# Varying a minibinder against a Pseudomonas Imm50 protein

The target is an Imm50 family immunity protein from Pseudomonas.

Target sequence: MEIWTENLVDATALKAIYGQDMPSLEGINLHGIDIQRDGPRVLLRFDLREFPKQPPKKWESSGFNRVQLRLLAVGVSELQINGLQSNCILDLSVTEEKGVIRLRADNGAVKIDIAAEHLIIDGVSAYCDE

Starting binder sequence: MSKKEELKKMFREALVLLAAGKGEKARERWKQFEEAYEIFKKGKYDEAEKEFKELIKELKEEL

This is the structural model for those sequences.
Amino acid sequence: MEIWTENLVDATALKAIYGQDMPSLEGINLHGIDIQRDGPRVLLRFDLREFPKQPPKKWESSGFNRVQLRLLAVGVSELQINGLQSNCILDLSVTEEKGVIRLRADNGAVKIDIAAEHLIIDGVSAYCDE
Amino acid sequence: MSKKEELKKMFREALVLLAAGKGEKARERWKQFEEAYEIFKKGKYDEAEKEFKELIKELKEEL
């Protein structure tokens, strides 16, 4: 089982939340994509399918049931986005070869293909969705 | 730890600081990073180290 988090600049925030049960990027719910020329960088904002088994106390007491990840690709050299959906469920693939990280997803209606030099957790948050 | 591995820790620190930054100089700092990383990729580790140290110092002062 390949662990996509090995490509992260710093996985500390995610490990603090998920412990040894690091979340997969299967079935993520994509909320947004932000593209900035400085870097160049692309931010993917999405809900993880998995909620941590031992969540932070504040999350438990707040009744949160969704985790949102802000995943930032830096040093972007290739970017392709085809199609869009208001309810966009994807299996996001992360691979690395010779210093190039590839982010790929294709659910038949939406296709994302990003080539980048670095991958950063820009933020992890929780919220309540009914 | 090799010089290359030391530099990886440095540019990873710079990236975290850059992602957190919101200053008026953000474009300049991202360009500075891009140039330093190209030097690193060419294997010019002493030169890259100098550039990353200066960048990190400037980023910390701007926070």

Every structure and binding outcome here is computed, and none has been measured.

## Binder helices 1 and 2 along the target's strands

Is the Y37D variant a stronger or weaker binder than the starting design, our first template?

Prediction: Weaker. In the template, Y37 of binder helix 2 rests against the target's E117 and H118, whereas the variant cannot be placed with confidence. Aspartate removes the ring and brings a negative charge toward a glutamate, either of which could be costly in this setting.

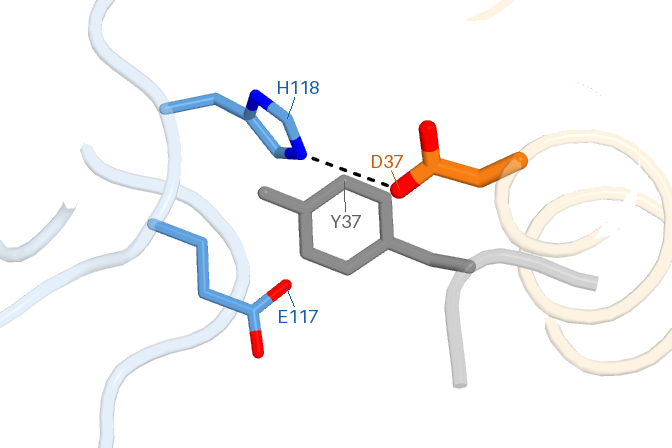
Y37D beside target E117 and H118, with the old side chain gray, the new one orange and target residues blue. The close-ups each come from a single predicted structure, whose polar contacts are dashed; the text goes by what most predictions agree on, which may be fewer bonds.

Does A19V+A20K+K31R hurt binding?

Prediction: No, it helps, and this variant becomes the template. On helix 1, A19 only grazes the target's L72 and D122, while the larger valine settles against I120. The binder's W30 also trades target G39 for L72. Positions 20 and 31 make no lasting contact before or after, so better hydrophobic packing by V19 is a plausible explanation, though it is not tested alone.

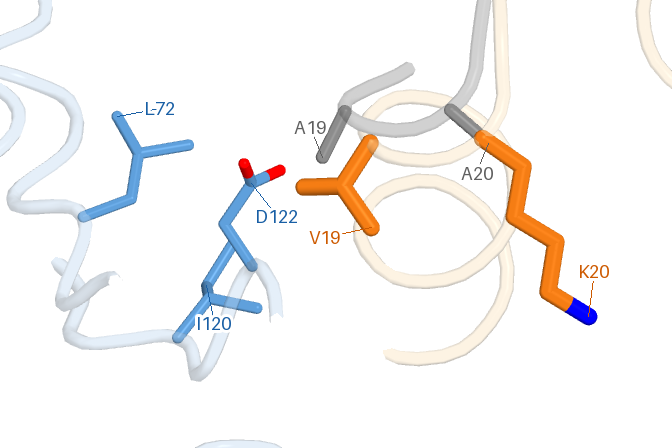
A19V and A20K, shown with target L72, I120 and D122.

May I ask whether L15F+F33L+E38D loosens the binder's hold?

Prediction: Yes, the hold is greatly reduced. In the template, L15 lies against the target's V9, V74 and H118, F33 leans on H118, and E38 sits near the like-charged E117. The variant finds no reliable placement. Phenylalanine may crowd the space that leucine fills, but the loss of the ring at 33 could matter too.

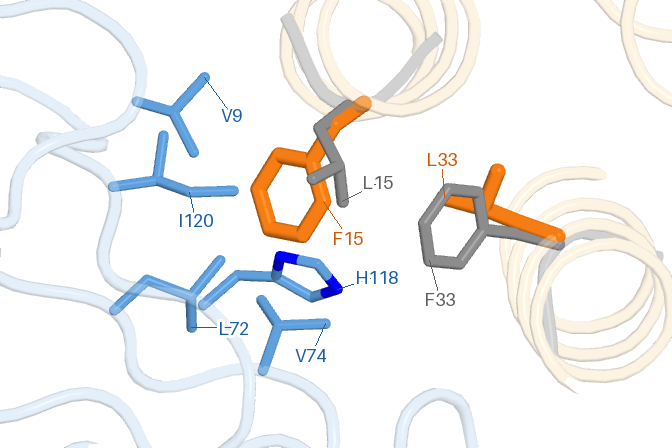
L15F and F33L laid onto the template's pose, with target V9, L72, V74, H118 and I120.

F11L+L15V+K41P: good idea or bad idea for binding?

Prediction: Bad idea; binding drops sharply, and the binder's position becomes uncertain. The changes alter F11, which touches the target's H118, shorten L15, and remove the salt bridge from binder K41 to target E117. Proline also lacks the backbone NH that a helix uses for hydrogen bonding. Any of these could contribute.

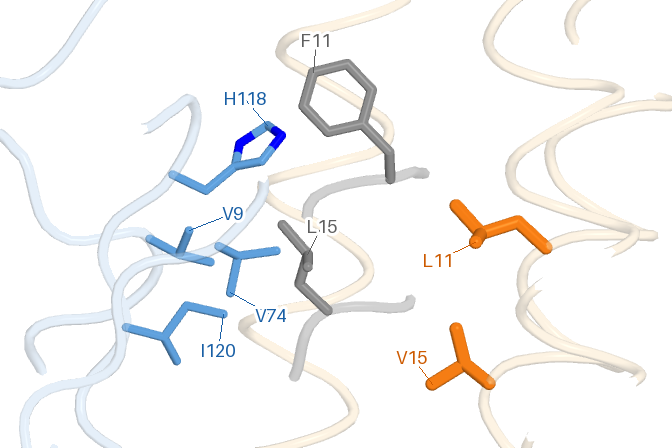
L15V and F11L laid onto the template's pose, with target V9, V74, H118 and I120.

## The target's loops at V9 and G39

Should we expect R12H+E34H to boost binding?

Prediction: No, expect a steep decline. H12 still touches the target's V9 but loses arginine's hydrogen bond to that backbone. H34 gains contact and a backbone hydrogen bond with target G39, which E34 only brushed. Elsewhere, binder V19 slips from I120 to L72, W30 moves from L72 to G39, and F33 leaves H118. The shifted packing or the loss of charge at 12 may outweigh the new bond.

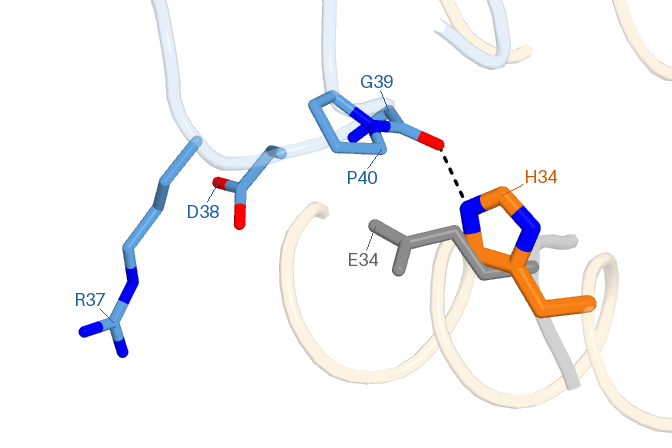
E34H beside target R37, D38, G39 and P40.

Is L15T+V16S+W30Y a stronger or weaker binder than the template?

Prediction: Much weaker, with no dependable binding arrangement. The template's W30 spreads across target D38, R41, L72 and V74, L15 covers the patch around V74, and V16 lightly meets V9 and D10. Every replacement is smaller and more polar, so together they probably strip away much of the hydrophobic surface that seats the binder.

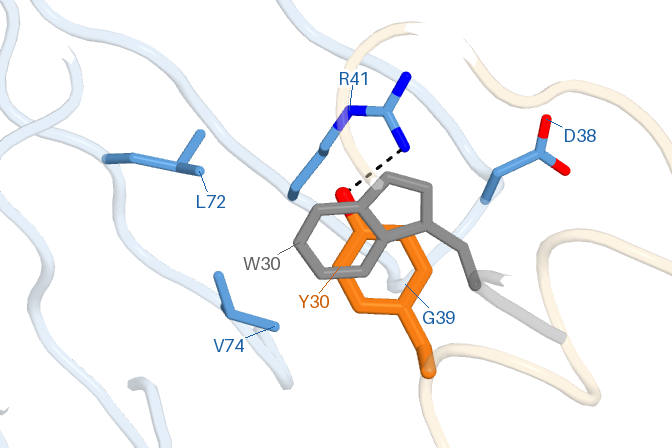
W30Y with target D38, G39, R41, L72 and V74.

Does R12A+W30F+F33W hurt binding?

Prediction: Yes, it does, and the binder adopts a different pose. A12 keeps contact with the target's V9 but has no hydrogen bond to it. F30 touches V74 and H118, giving up tryptophan's reach to D38, R41 and L72, while W33 adds V9 to its contact with H118. Moving the larger ring along helix 2 apparently does not preserve the fit, although R12A may share the blame.

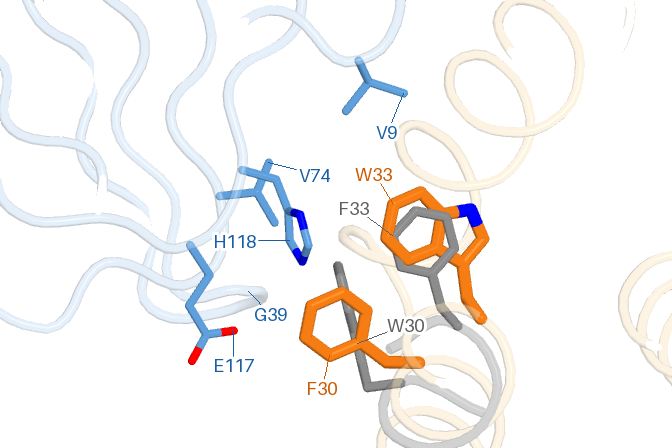
W30F and F33W with target V9, G39, V74, E117 and H118, the old binder laid onto the new pose.

Would R12K reduce how well the binder holds on?

Prediction: No, the hold becomes firmer, and K12 joins the template. Lysine stays against the target's V9 and keeps the positive charge, yet loses arginine's backbone hydrogen bond. That bond is evidently dispensable. The contacts do not explain the gain.

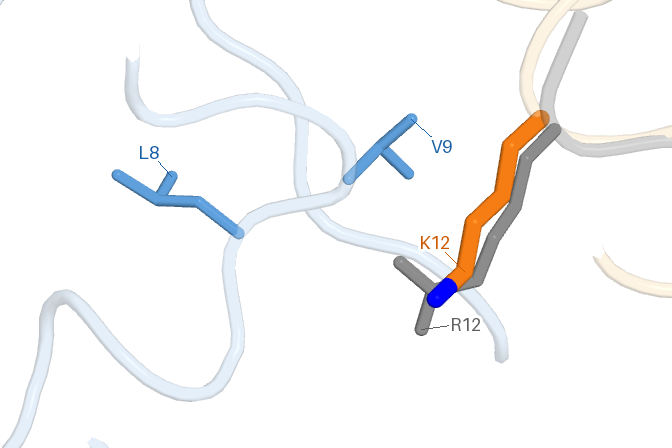
R12K beside target L8 and V9.

Is K12I a good idea or a bad one for binding?

Prediction: A bad one; affinity falls a long way, and no convincing pose remains. Isoleucine might seem a natural partner for the target's V9, but it is shorter than lysine, uncharged and branched near the backbone. Together with the histidine and alanine variants, this suggests that binder position 12 prefers a long, flexible, positive side chain.

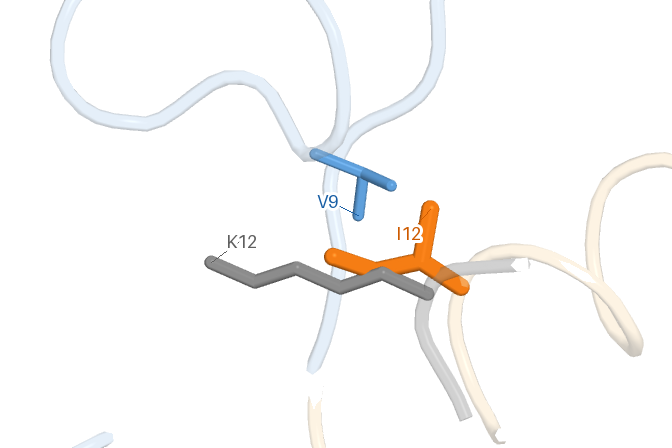
K12I next to target V9.

## The surface from D38 to V74 and H118

Should we expect a boost from Y37V?

Prediction: No, expect a large decline. The binder's tyrosine lies against target E117 and H118, and with valine the complex is no longer well defined. Valine carries no charge, so repulsion cannot be the explanation here. This template seems to rely on the ring's reach, and valine is also a poor helix former.

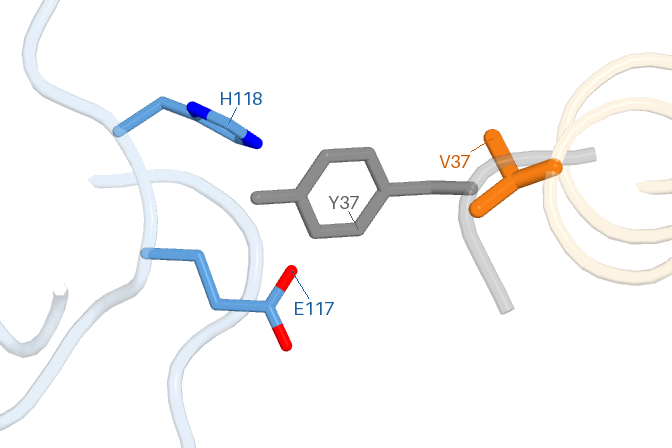
Y37V beside target E117 and H118.

Does L15Q+R27M+E38A make a stronger or weaker binder?

Prediction: A far weaker one, without a trustworthy placement. Glutamine puts a polar amide where L15 meets the target's V74 and H118, and methionine cannot keep R27's salt bridge to target D38. Removing binder E38 should ease repulsion from target E117, and removing R27 should ease it from target R37, but any such relief is not enough.

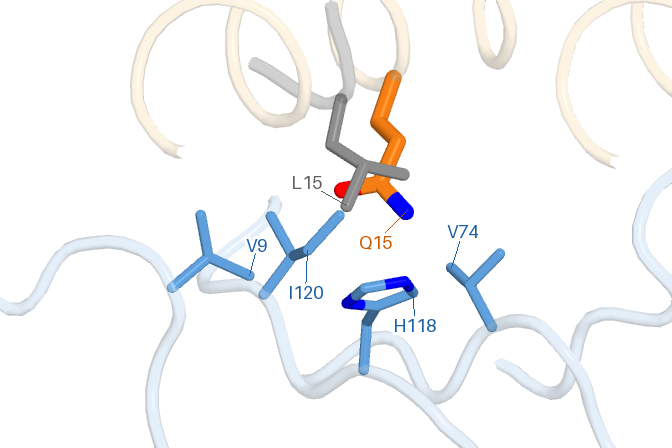
L15Q with target V9, V74, H118 and I120.

Does F11I+E34D hurt binding?

Prediction: No, it helps, and both changes enter the template. I11 only skims the target's H118, where phenylalanine sat firmly. D34 keeps glutamate's contact and backbone hydrogen bond with target G39 and now also touches D38, despite their like charges.

Binder Y37 gains hydrogen bonds to E117 and H118, and binder E38 is no longer close to E117, while W30 lets go of D38 and F33 of H118. The benefit may come from this resettling of helix 2, and neither change can claim it alone.

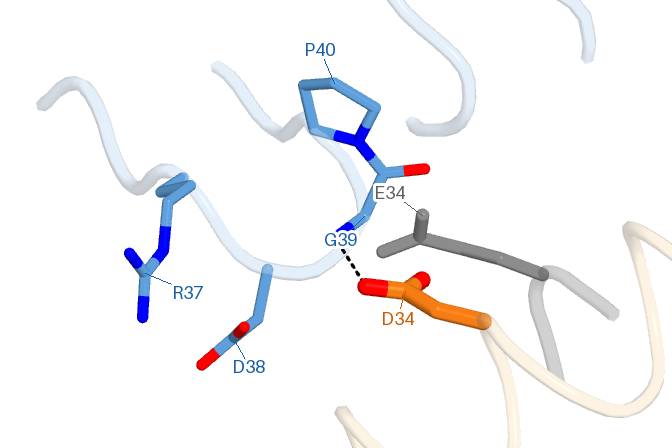
E34D beside target R37, D38, G39 and P40.

And might L15I weaken the binder's grip?

Prediction: Yes, severely. Leucine touches the target's V74 and H118; isoleucine keeps H118 but exchanges V74 for I120. The two side chains are isomers with similar hydrophobicity, so this single change points to shape. Branching nearer the backbone probably prevents the close fit that leucine achieves against V74.

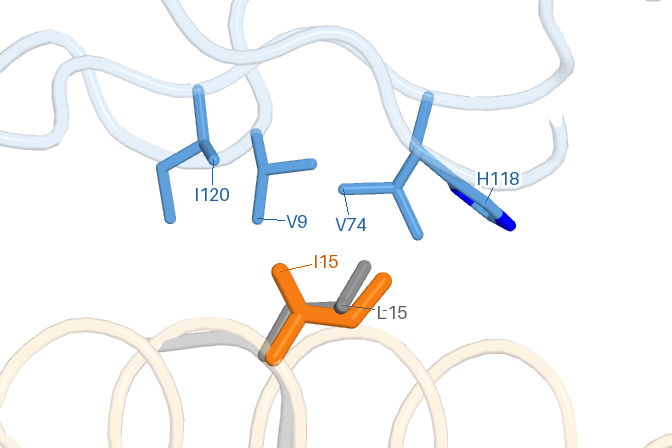
L15I with target V9, V74, H118 and I120.

What about L15F+R27Y+D34L: good idea or bad?

Prediction: Bad idea; binding drops steeply, and the binder has no settled position. R27 by now makes only glancing contact with the target's D38, so it seems to have little to lose. Leucine at 34 cannot make aspartate's side-chain hydrogen bond to target G39, and phenylalanine again displaces L15 from V74 and H118. Both are reasonable suspects.

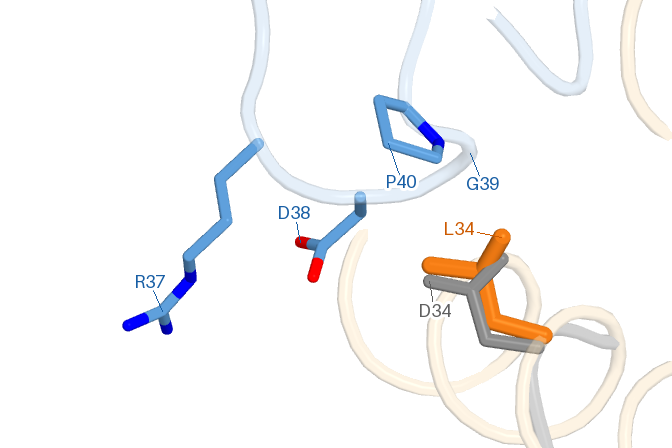
D34L laid onto the template's pose, with target R37, D38, G39 and P40.

Should we expect L15Q+D34Y to improve binding?

Prediction: No, expect a major decline, with the pose left in doubt. Tyrosine brings a bulky ring to the spot where D34 meets the target's D38 and G39, and glutamine makes the contact with V74 and H118 polar. Since replacing L15 alone can be so costly, we learn little about tyrosine at 34 by itself.

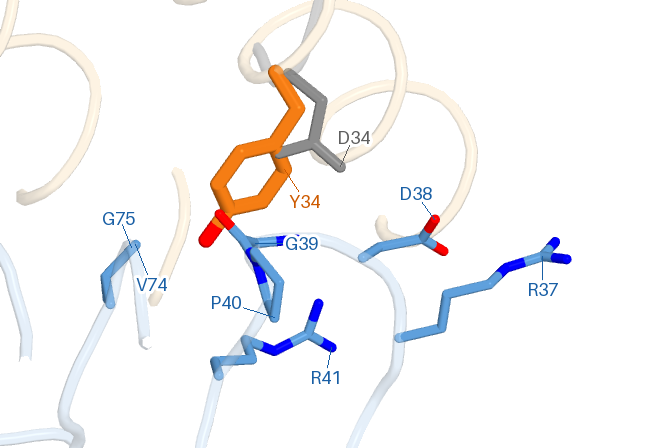
D34Y laid onto the template's pose, with target R37, D38, G39, P40, R41, V74 and G75.

## The binder's three helices and the target's E117

Is F33Y+Y37D stronger or weaker than the template?

Prediction: Stronger, and it becomes the new template. Y33 rests on the target's V74, which F33 hardly reached. D37 loses tyrosine's packing and hydrogen bonds with E117 and H118 and sits near E117's like charge. Meanwhile, binder D34 leaves target G39 and D38 to form a salt bridge with target R41.

Recall that Y37D alone weakens predicted binding in the starting design. Here the new contacts at 33 and 34 may compensate for the missing ring, so the result does not show that aspartate at 37 is helpful in itself.

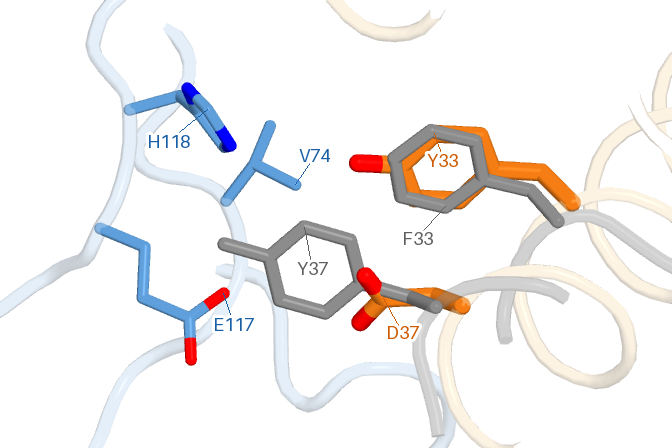
Y37D and F33Y with target V74, E117 and H118.

Does K53E hurt binding?

Prediction: No, binding is essentially unchanged, and the template keeps K53. This position lies on binder helix 3, where neither lysine nor glutamate maintains contact with the target. That probably explains why reversing the charge matters so little.

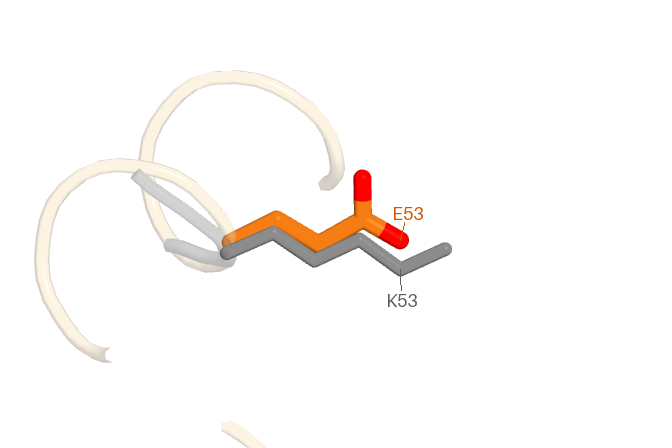
K53E, with no target residue near enough to draw.

May I ask whether A14I+R27P lessens the hold?

Prediction: No, the hold is about the same, and the template stands. Neither position, on helices 1 and 2, keeps up a target contact before or after. Binder K22 gains a salt bridge to target D122 while Y33 loses its contact with V74, and these effects may cancel. R27 appears dispensable in this template.

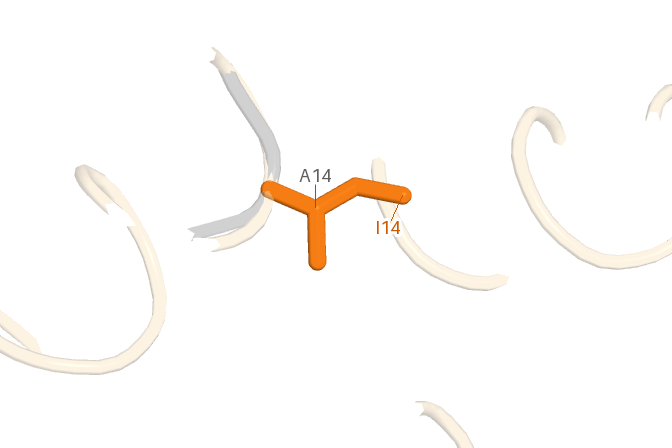
A14I, with no target residue close enough to be shown.

## The interface as a whole

The best design carries F11I+R12K+A19V+A20K+K31R+F33Y+E34D+Y37D. It is predicted to bind far better than the starting design, with a confidently modelled interface.

Final binder sequence: MSKKEELKKMIKEALVLLVKGKGEKARERWRQYDEADEIFKKGKYDEAEKEFKELIKELKEEL

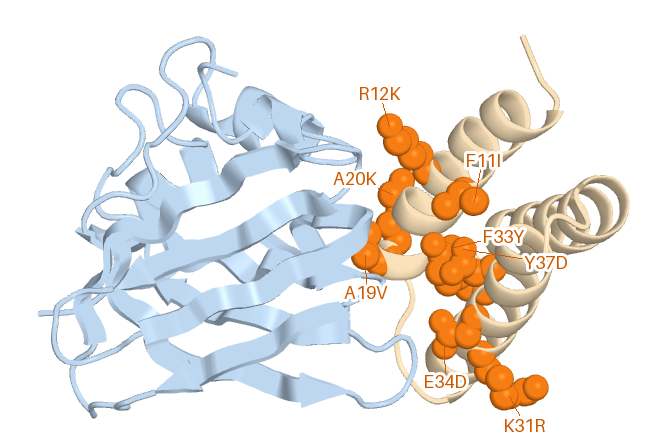
The final complex, with the target pale blue, the binder pale orange and side chains that differ from the start as orange spheres.

What does this target want from a binder? The predictions favor hydrophobic packing across its strands. Leucine at binder position 15, against V74 and H118, has the clearest support: every variant replacing it fares much worse, even with isoleucine alone. Tryptophan at 30 lies on target R41 and L72, and both variants with a smaller ring there lose ground, albeit alongside other changes. I11 on H118, V19 on I120 and D122, and Y33 on V74 extend the packing, though each arrives in combination.

Around this patch, the predictions favor lysine at 12 against target V9, with binder V16 against D10. The best design also pairs a short acidic side chain at 34 with target R41, and lysine at 41 with target E117. Positions 14, 27 and 53 tolerate the changes tried on that design.

The predictions argue against reshaping L15, shrinking W30, placing isoleucine at 12, or removing the ring at 37 without support elsewhere on helix 2.